Minibinder design against a prolyl-tRNA editing protein from Weissella

The starting design was a 94-residue minibinder that lay against the Weissella prolyl-tRNA editing protein through its first two helices and the loop between them. All structures and outcomes were computed rather than measured, each effect coming from a comparison of predicted interfaces.

Target sequence, possibly a single domain: MTPIEQVTQKLKSLGIGYTSVEHPPVFTTEEADKLIAGYAGTWTKTLLLNNSNKTEYYLVVMSDSARLDLKKFQSTVQSTRLSMASPERLKLKLGVTPGSVSIFGLLNNVDHDVHVYFDKQIVSTETLVFHPNDNTQTWFIKTGDVMKFVQEMGFEPSIVAL

Starting binder: GEEERERELEKIKDLVDDFFNDLGLYVYYNSGYKNFKRYAKLFEKIEEEREKARKFAKKAFEELKKRNGDKLYDKLKEIVQKYLKKAAEKILRQ

Predicted complex (target, then binder):
């Protein structure tokens, strides 16, 4: 069973619906906008950050158009210096590749050592948009159901101003 | 003193790490729609250049310390920042 099939089965078991759109690979936000013009939602991106000794992990979900101010984030969560997780760490902690990082990888975080953060700006919107597998599939999920998924996986999401 | 010089070196190491941490995010943002294999290669290059920059900064620190002159930190910072700019240009051309 593929990773995406495992996520889909988990969402179904939780009563969480979503809309899935398959499309050709997109390389810019303009291409994405044209392909999904009939669908409404807030585009997101997800980062996995770790500290230097790799004892703490931070999964950050934010608007796709935003750029994380790393020093501000570190101050907000009172962390030491953070860097983007390596491809190896993405696979180890979330079972994902760089092109498929999302909150759905929490299904694979058996150590429960990932701290989950959502940008306040996207939490106030009704529907969030993800690329759960790669840039050929787009999911539209209600924000409350995204939060429900995170909690059902055993994590407590924190909402912060990024 | 020697403790003050060591603190100055630590500040420069932090500056190097902050620079490459930010660069890693920038590269990730611009790779997520293209190719995860490209991101993996750029991640490796960033880590290689980080290590080179750390070594460069330490060498520059030792050279400036031998001169025992004023404003060691300001001079070291300027030298390292020029090095970091060139390293980023090299990575981003990949």
């Amino acid at each position: 069973m593929t990773p995406i099939e495992q996520v889909t089965q988990k969402l179904k078991s939780l009563g969480i619906g979503y809309t899935s759109v398959e499309h050709p690979p997109v390389f810019t936000t303009e291409e994405a906008d044209k392909l999904i013009a009939g669908y409404a939602g807030t585009w997101t991106k997800t980062l996995l950050l770790n500290n230097s000794n790799k004892t703490e992990y931070y999964l950050v979900v934010m608007s796709d158009s935003a750029r994380l101010d790393l020093k501000k984030f570190q101050s907000t969560v009172q962390s030491t210096r953070l860097s983007m997780a390596s491809p190896e760490r993405l696979k180890l902690k979330l079972g994902v590749t760089p092109g498929s990082v999302s909150i759905f990888g929490l299904l694979n975080n058996v150590d429960h050592d990932v701290h989950v953060y959502f940008d306040k700006q996207i939490v106030s919107t009704e529907t969030l948009v993800f690329h759960p597998n790669d840039n050929t599939q787009t999911w539209f999920i209600k924000t409350g159901d995204v939060m429900k998924f995170v909690q059902e996986m055993g994590f407590e999401p924190s909402i912060v101003a990024l | 003193g020697e403790e003050e010089r060591e603190r100055e070196l630590e500040k420069i190491k932090d500056l190097v790490d902050d620079f490459f941490n930010d660069l890693g995010l920038y590269v990730y943002y611009n790779s997520g729609y293209k190719n995860f294999k490209r991101y993996a290669k750029l991640f490796e290059k960033i880590e290689e250049e980080r290590e080179k920059a750390r070594k460069f900064a330490k060498k520059a620190f030792e050279e400036l310390k031998k001169r025992n002159g004023d404003k060691l930190y300001d001079k070291l910072k300027e030298i390292v920042q020029k090095y970091l700019k060139k390293a980023a240009e090299k990575i981003l051309r990949q």

On the binder's first helix, Asp14 and Asp18 faced the target's Arg81 and Lys71, while Leu25, Tyr28 and Tyr29 gathered around target Leu47. The binder's loop reached target Val26, Phe27 and His131, and its second helix covered target Pro87 and Pro98. Each mutant was made from the current lead, initially this design, and compared with it.

The first mutant carried p.Lys13Leu, at a first-helix position with no steady target contact. Predicted binding was weaker. The leucine found no partner either, and binder Tyr28 lost its hydrogen bond to the backbone of target Thr46. The contacts did not explain how this distant substitution acted.

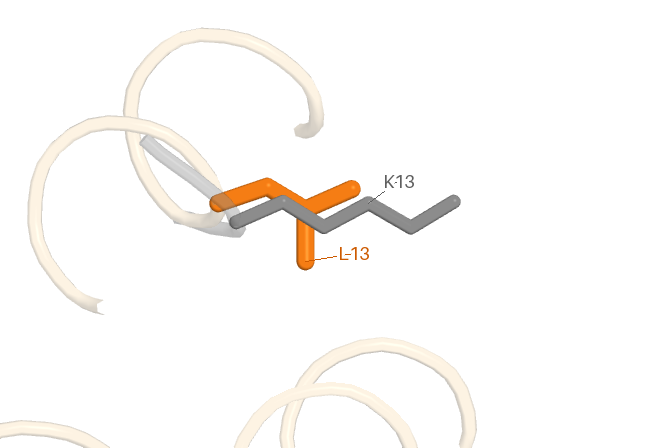
The p.Lys13Leu site, with the old side chain gray and the new one orange; target residues, blue in these close-ups, are too distant to appear here. Throughout, dashed lines are the polar contacts of just the one model drawn; the text goes by what most predictions agree on, which may be fewer bonds.

The next mutant combined p.Asp18Glu, p.Tyr33His, p.Lys34Asn and p.Tyr39Ile. Asp18 had formed salt bridges with target Lys71 and Arg81, Tyr33 had touched Val26, His131 and Asn135, Lys34 had met Phe27, and Tyr39 had rested on Pro87 and Pro98. The combination scored far below the current lead, and no reliable placement on the target emerged. Disturbing several patches at once may have been too much, but no single substitution could be blamed.

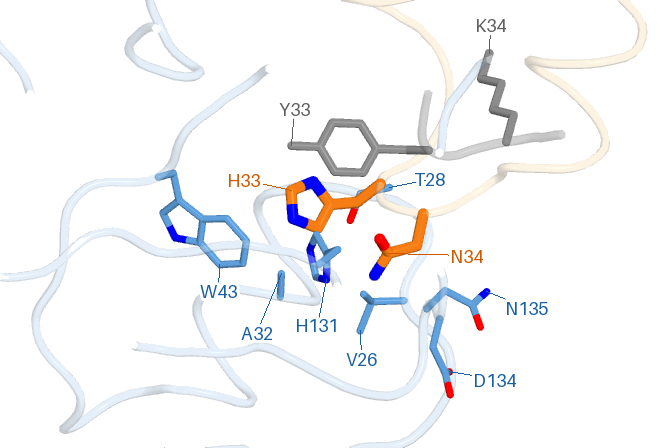
Substitutions p.Tyr33His and p.Lys34Asn, with target Val26, Trp43, His131 and Asn135.

Aromatic residues were exchanged in p.Tyr28Phe, p.Tyr33Phe, p.Phe36Leu and p.Phe43Leu. Tyr28 had hydrogen-bonded to the target backbone at Thr46 and Pro98, Tyr33 had lain against Val26 and His131, Phe36 against Thr97 and Pro98, and Phe43 along Ala85 to Pro87. The modelled interaction got weaker. Phe28 shifted toward target Lys45 and Met62, Phe33 spread onto Trp43 and its surroundings, Leu36 moved to Gly99 and Asn135, and Leu43 met Pro87 and Pro98. Losing the Tyr28 hydroxyl and the second-helix rings may have outweighed this new packing.

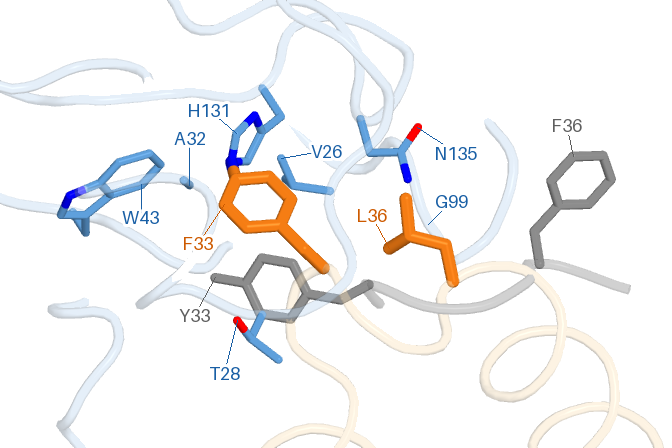
Substitutions p.Tyr33Phe and p.Phe36Leu, with target Val26, Trp43, Gly99, His131 and Asn135.

On its own, p.Asp18Ser replaced the carboxylate that paired with target Lys71 and Arg81. It was computed to be strongly unfavorable, leaving the binder's position uncertain. Serine is short and neutral, so it probably could not hold these basic side chains, suggesting that the salt bridges anchored the first helix.

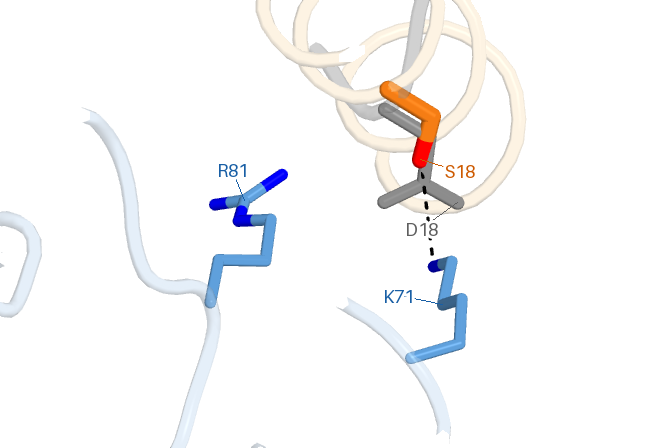
Substitution p.Asp18Ser beside target Lys71 and Arg81.

Another mutant brought together p.Leu25Phe, p.Tyr33Phe, p.Ala40Thr and p.Phe43Leu. Leu25 had nestled among target Leu47, Leu70 and Met84, Tyr33 had contacted Val26 and His131, and Ala40 and Phe43 had both touched Pro87. Predicted binding was much weaker, with no dependable model of the complex. The substitutions at 33 and 43 had already appeared in a mutant that still docked, so crowding at 25 or 40 was a plausible but unproven cause.

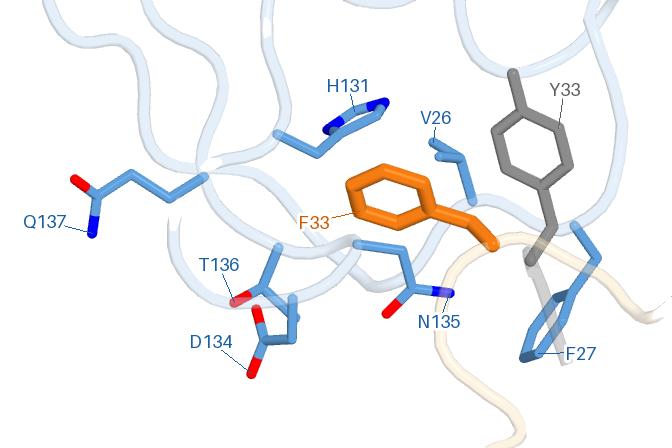
Substitution p.Tyr33Phe, overlaid on the lead's pose, with target Val26, Phe27, His131 and Asn135.

Polar side chains came in with p.Tyr28Gln, p.Tyr29Glu, p.Tyr33Lys and p.Ala40Ser. Tyr28 had covered target Leu47, Met84 and Pro98, while Tyr29 had contacted Lys45, Leu47 and Arg67 and hydrogen-bonded to the Leu68 backbone. Tyr33 had met Val26 and His131, and Ala40 had met Pro87. The set was predicted to impair binding severely, and no convincing arrangement was found. Flexible polar residues probably could not replace the broad surfaces that the rings buried.

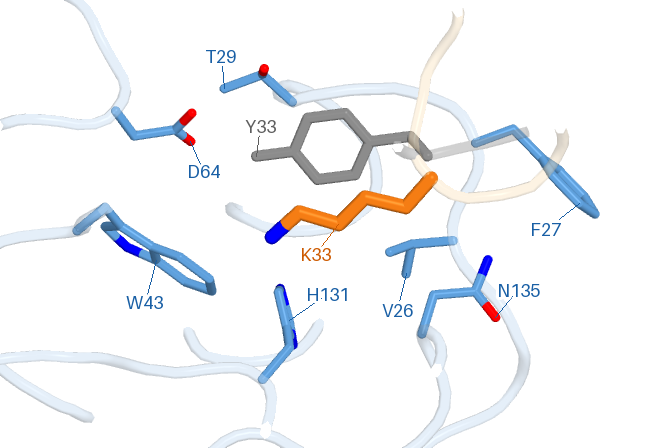
Substitution p.Tyr33Lys, with target Val26, Phe27, Trp43, His131 and Asn135.

The following mutant carried p.Tyr26Asp, p.Lys34Glu, p.Phe36Tyr and p.Phe43His. The binder's Tyr26 had lacked a steady partner, Lys34 had touched target Phe27, Phe36 had lain on Thr97 and Pro98, and Phe43 on Ala85 to Pro87. It scored above the starting design and became the current lead, with all four substitutions carried forward. Asp26 formed a salt bridge with target Arg67, which also gained contacts from binder Asp22 and Leu25. His43 stayed on Ser86 and Pro87 and hydrogen-bonded to the Met84 backbone, Tyr36 kept its predecessor's packing, and Glu34 had no lasting contact. The new charge pair was an attractive explanation, although no mutant isolated it.

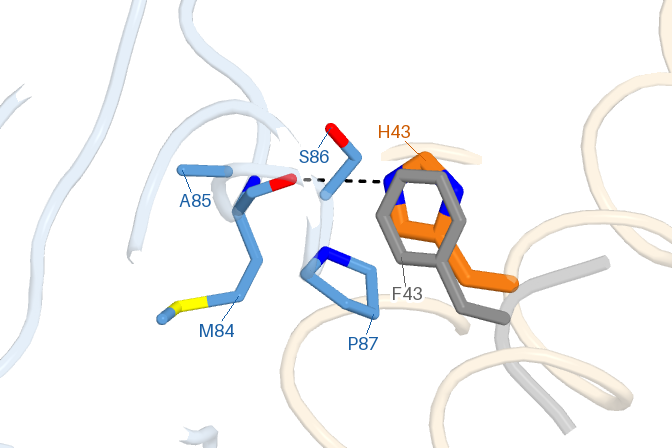
Substitution p.Phe43His beside target Met84, Ala85, Ser86 and Pro87.

Next came p.Asn21Asp, p.Tyr33Arg, p.His43Tyr and p.Glu44Lys. Asn21 had hydrogen-bonded to the target's Leu82 backbone and touched Ser83. Tyr33 by now spanned Val26 to Thr28, Gly99, His131 and Asn135, His43 sat on Ser86 and Pro87 with its bond to Met84, and Glu44 had no regular partner. Together they were computed to be unfavorable. Asp21 paired with target Arg81 and bonded to Ser83, but binder Asp14 and Asp18 lost their packing on that arginine. Arg33 retained only His131 and Asn135, Tyr43 kept the packing without the hydrogen bond, and Lys44 stayed clear. Competition for Arg81 or the smaller footprint of the loop may have been responsible.

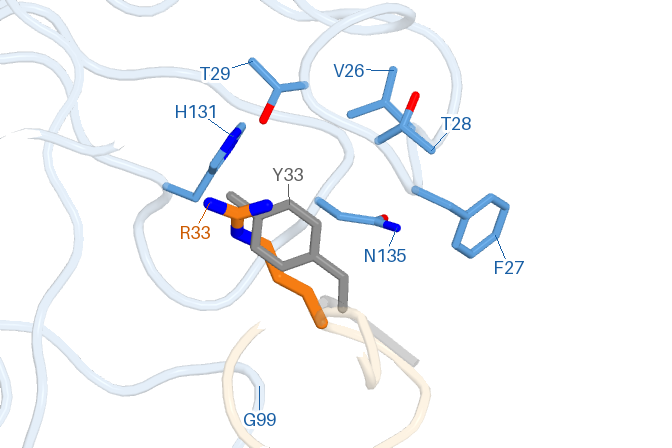
Substitution p.Tyr33Arg, with target Val26, Phe27, Thr28, Gly99, His131 and Asn135.

The single substitution p.Tyr28Met replaced a ring that sat among target Lys45, Leu47, Met84 and Val101 and hydrogen-bonded to the Thr46 backbone. Predicted binding was weaker. Methionine touched only Met84, and binder Ala40 came away from Pro87. Hydrophobicity alone seemed insufficient at a site that accommodated both a flat ring and a hydroxyl.

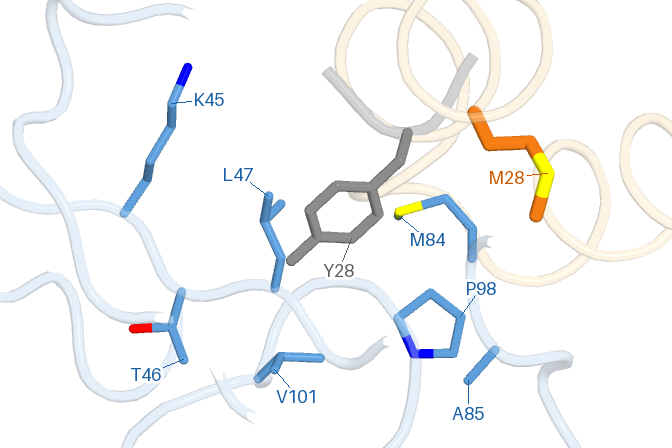
Substitution p.Tyr28Met, with target Lys45, Thr46, Leu47, Met84 and Val101.

With p.Leu25His, the residue exchanged was one that contacted target Leu47, Arg67, Leu68 and Met84. The modelled interaction got much weaker. Histidine kept most of these neighbors but traded Leu47 for Leu70. Binder Tyr29 also lost Leu47 and its bond to the Leu68 backbone, and Tyr28 lost Lys45. A rigid, polar ring probably fitted this largely hydrophobic site poorly and displaced the adjacent tyrosines.

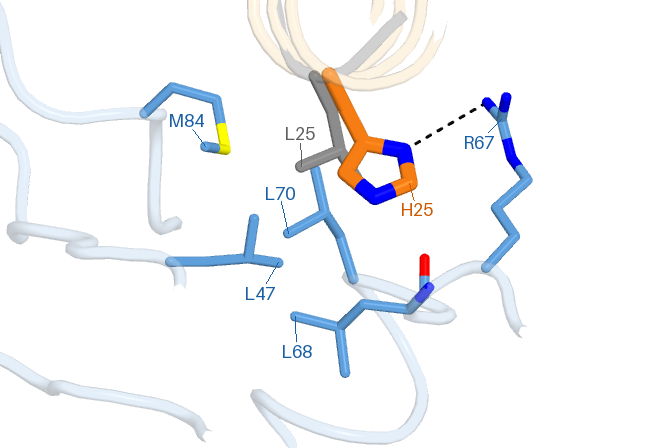
Substitution p.Leu25His among target Leu47, Arg67, Leu68, Leu70 and Met84.

A further mutant combined p.Asp14Glu, p.Asp18Pro, p.Asp26Lys and p.Gly32Ala. Asp14 had paired with target Arg81, Asp18 with Lys71 and Arg81, and Asp26 with Arg67, while Gly32 had only grazed Phe27. It scored far below the current lead and could not be placed with confidence. Proline removed a charge and could have disrupted the helix, and lysine would be expected to repel Arg67, though the separate effects were unresolved.

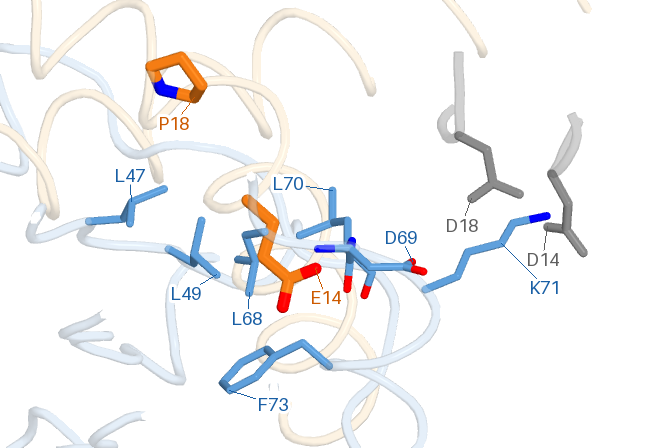
Substitutions p.Asp18Pro and p.Asp14Glu, overlaid on the lead's pose, with target Leu68, Asp69, Leu70 and Lys71.

The substitution p.Asp22Tyr changed a first-helix residue whose backbone hydrogen-bonded to target Arg67. It was predicted to impair binding. Tyrosine lay against Leu70 and Lys71 and bonded to the Lys71 backbone, but binder Asp18 lost its packing on Lys71, as did Leu25 on Arg67. The ring may have gained its contacts at its neighbors' expense, while also removing a negative charge from a basic neighborhood.

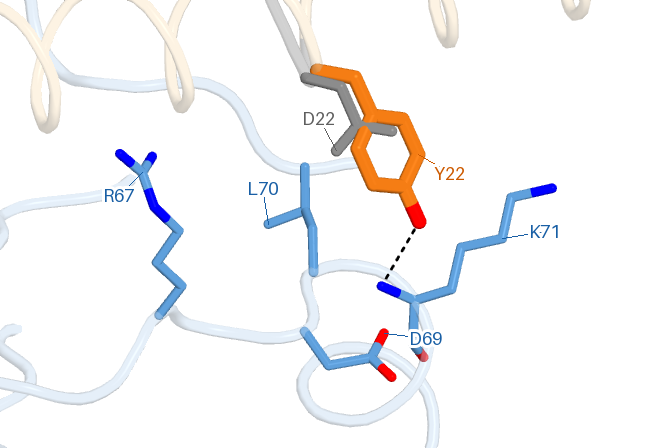
Substitution p.Asp22Tyr, with target Arg67, Asp69, Leu70 and Lys71.

Branched side chains were introduced by p.Asp26Ile, p.Tyr28Leu, p.Gly32Ile and p.His43Thr. Asp26 had paired with target Arg67, Tyr28 had occupied the site around Leu47, Gly32 had brushed Phe27, and His43 had contacted Met84, Ser86 and Pro87. The result was computed to be very unfavorable, with no trustworthy docked structure. Losing the salt bridge and both rings could account for this, as could strain from replacing a loop glycine.

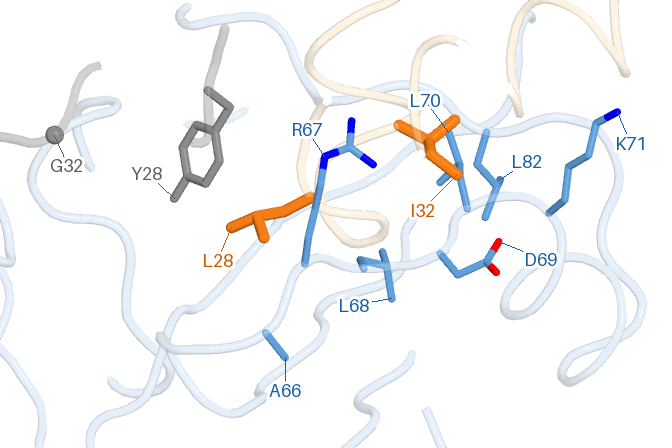
Substitutions p.Tyr28Leu and p.Gly32Ile, overlaid on the lead's pose, with target Ala66, Arg67, Leu68 and Leu70.

In p.Gly24Val, a side chain was added where the first helix only skimmed target Met84. Predicted binding was weaker. Valine did pack against Met84, but binder Asp22 and Leu25 lost their contacts with Arg67, and Tyr28 lost its bond to Thr46. The added bulk probably nudged the helix out of position.

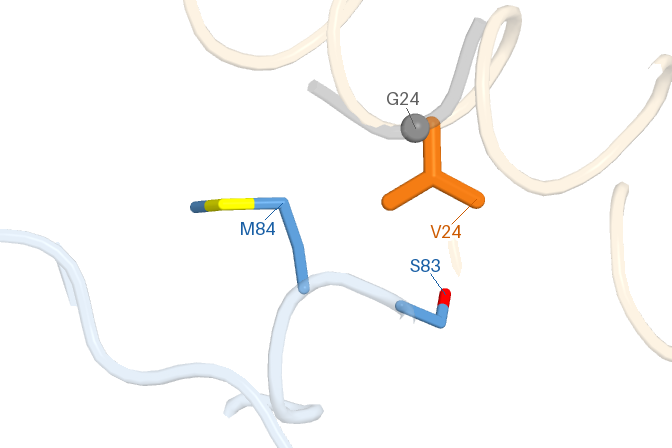
Substitution p.Gly24Val beside target Ser83 and Met84.

The substitution p.His43Tyr was then tested alone, replacing the histidine that rested on target Ser86 and Pro87 and bonded to the Met84 backbone. The modelled interaction got stronger, and this mutant became the current lead. Tyr43 kept the packing without the hydrogen bond. Elsewhere, binder Tyr36 gained a bond to the target's Leu48 backbone, Tyr29 packed against Leu68, and Tyr33 reached Ala32, although some contacts with Lys71, Arg67 and Ala85 were lost. The larger ring may have seated the second helix better. Its earlier appearance in a lower-scoring mutant suggested that the accompanying substitutions had masked its benefit.

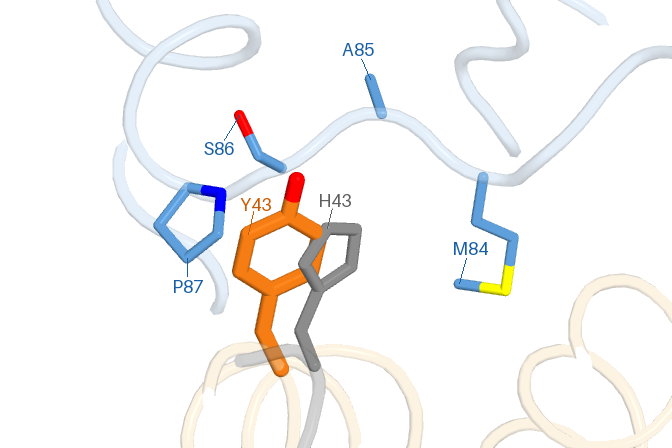
Substitution p.His43Tyr beside target Met84, Ala85, Ser86 and Pro87.

This mutant was the best design overall, scoring far above the start with a confidently predicted interface. Relative to the start, it carried p.Tyr26Asp, p.Lys34Glu, p.Phe36Tyr and p.Phe43Tyr.

Final binder: GEEERERELEKIKDLVDDFFNDLGLDVYYNSGYENYKRYAKLYEKIEEEREKARKFAKKAFEELKKRNGDKLYDKLKEIVQKYLKKAAEKILRQ

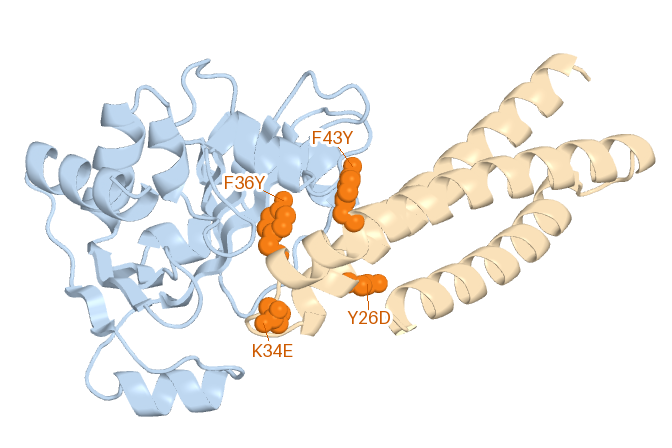
The final complex, with the target pale blue, the binder pale orange and the side chains that differ from the start shown as orange spheres.

Overall, the predictions favored acidic binder residues facing the target's basic ones: Asp18 at Lys71 and Arg81 most clearly, accompanied by Asp14 at Arg81 and Asp26 at Arg67. In the center, they favored leucine at binder position 25 and tyrosine at 28, against the hydrophobic surface around target Leu47, Leu70 and Met84. On the second helix, they preferred tyrosine to histidine at 43, over target Ser86 and Pro87. Binder Tyr29, Tyr33 and Tyr36 also carried the modelled interface, packing near target Arg67, His131 and Pro98 respectively, but were never varied alone. The predictions argued against removing the charge at 18, putting a polar ring at 25, giving up the tyrosine at 28, or adding bulk at 22 and 24, where new contacts came with the loss of existing ones.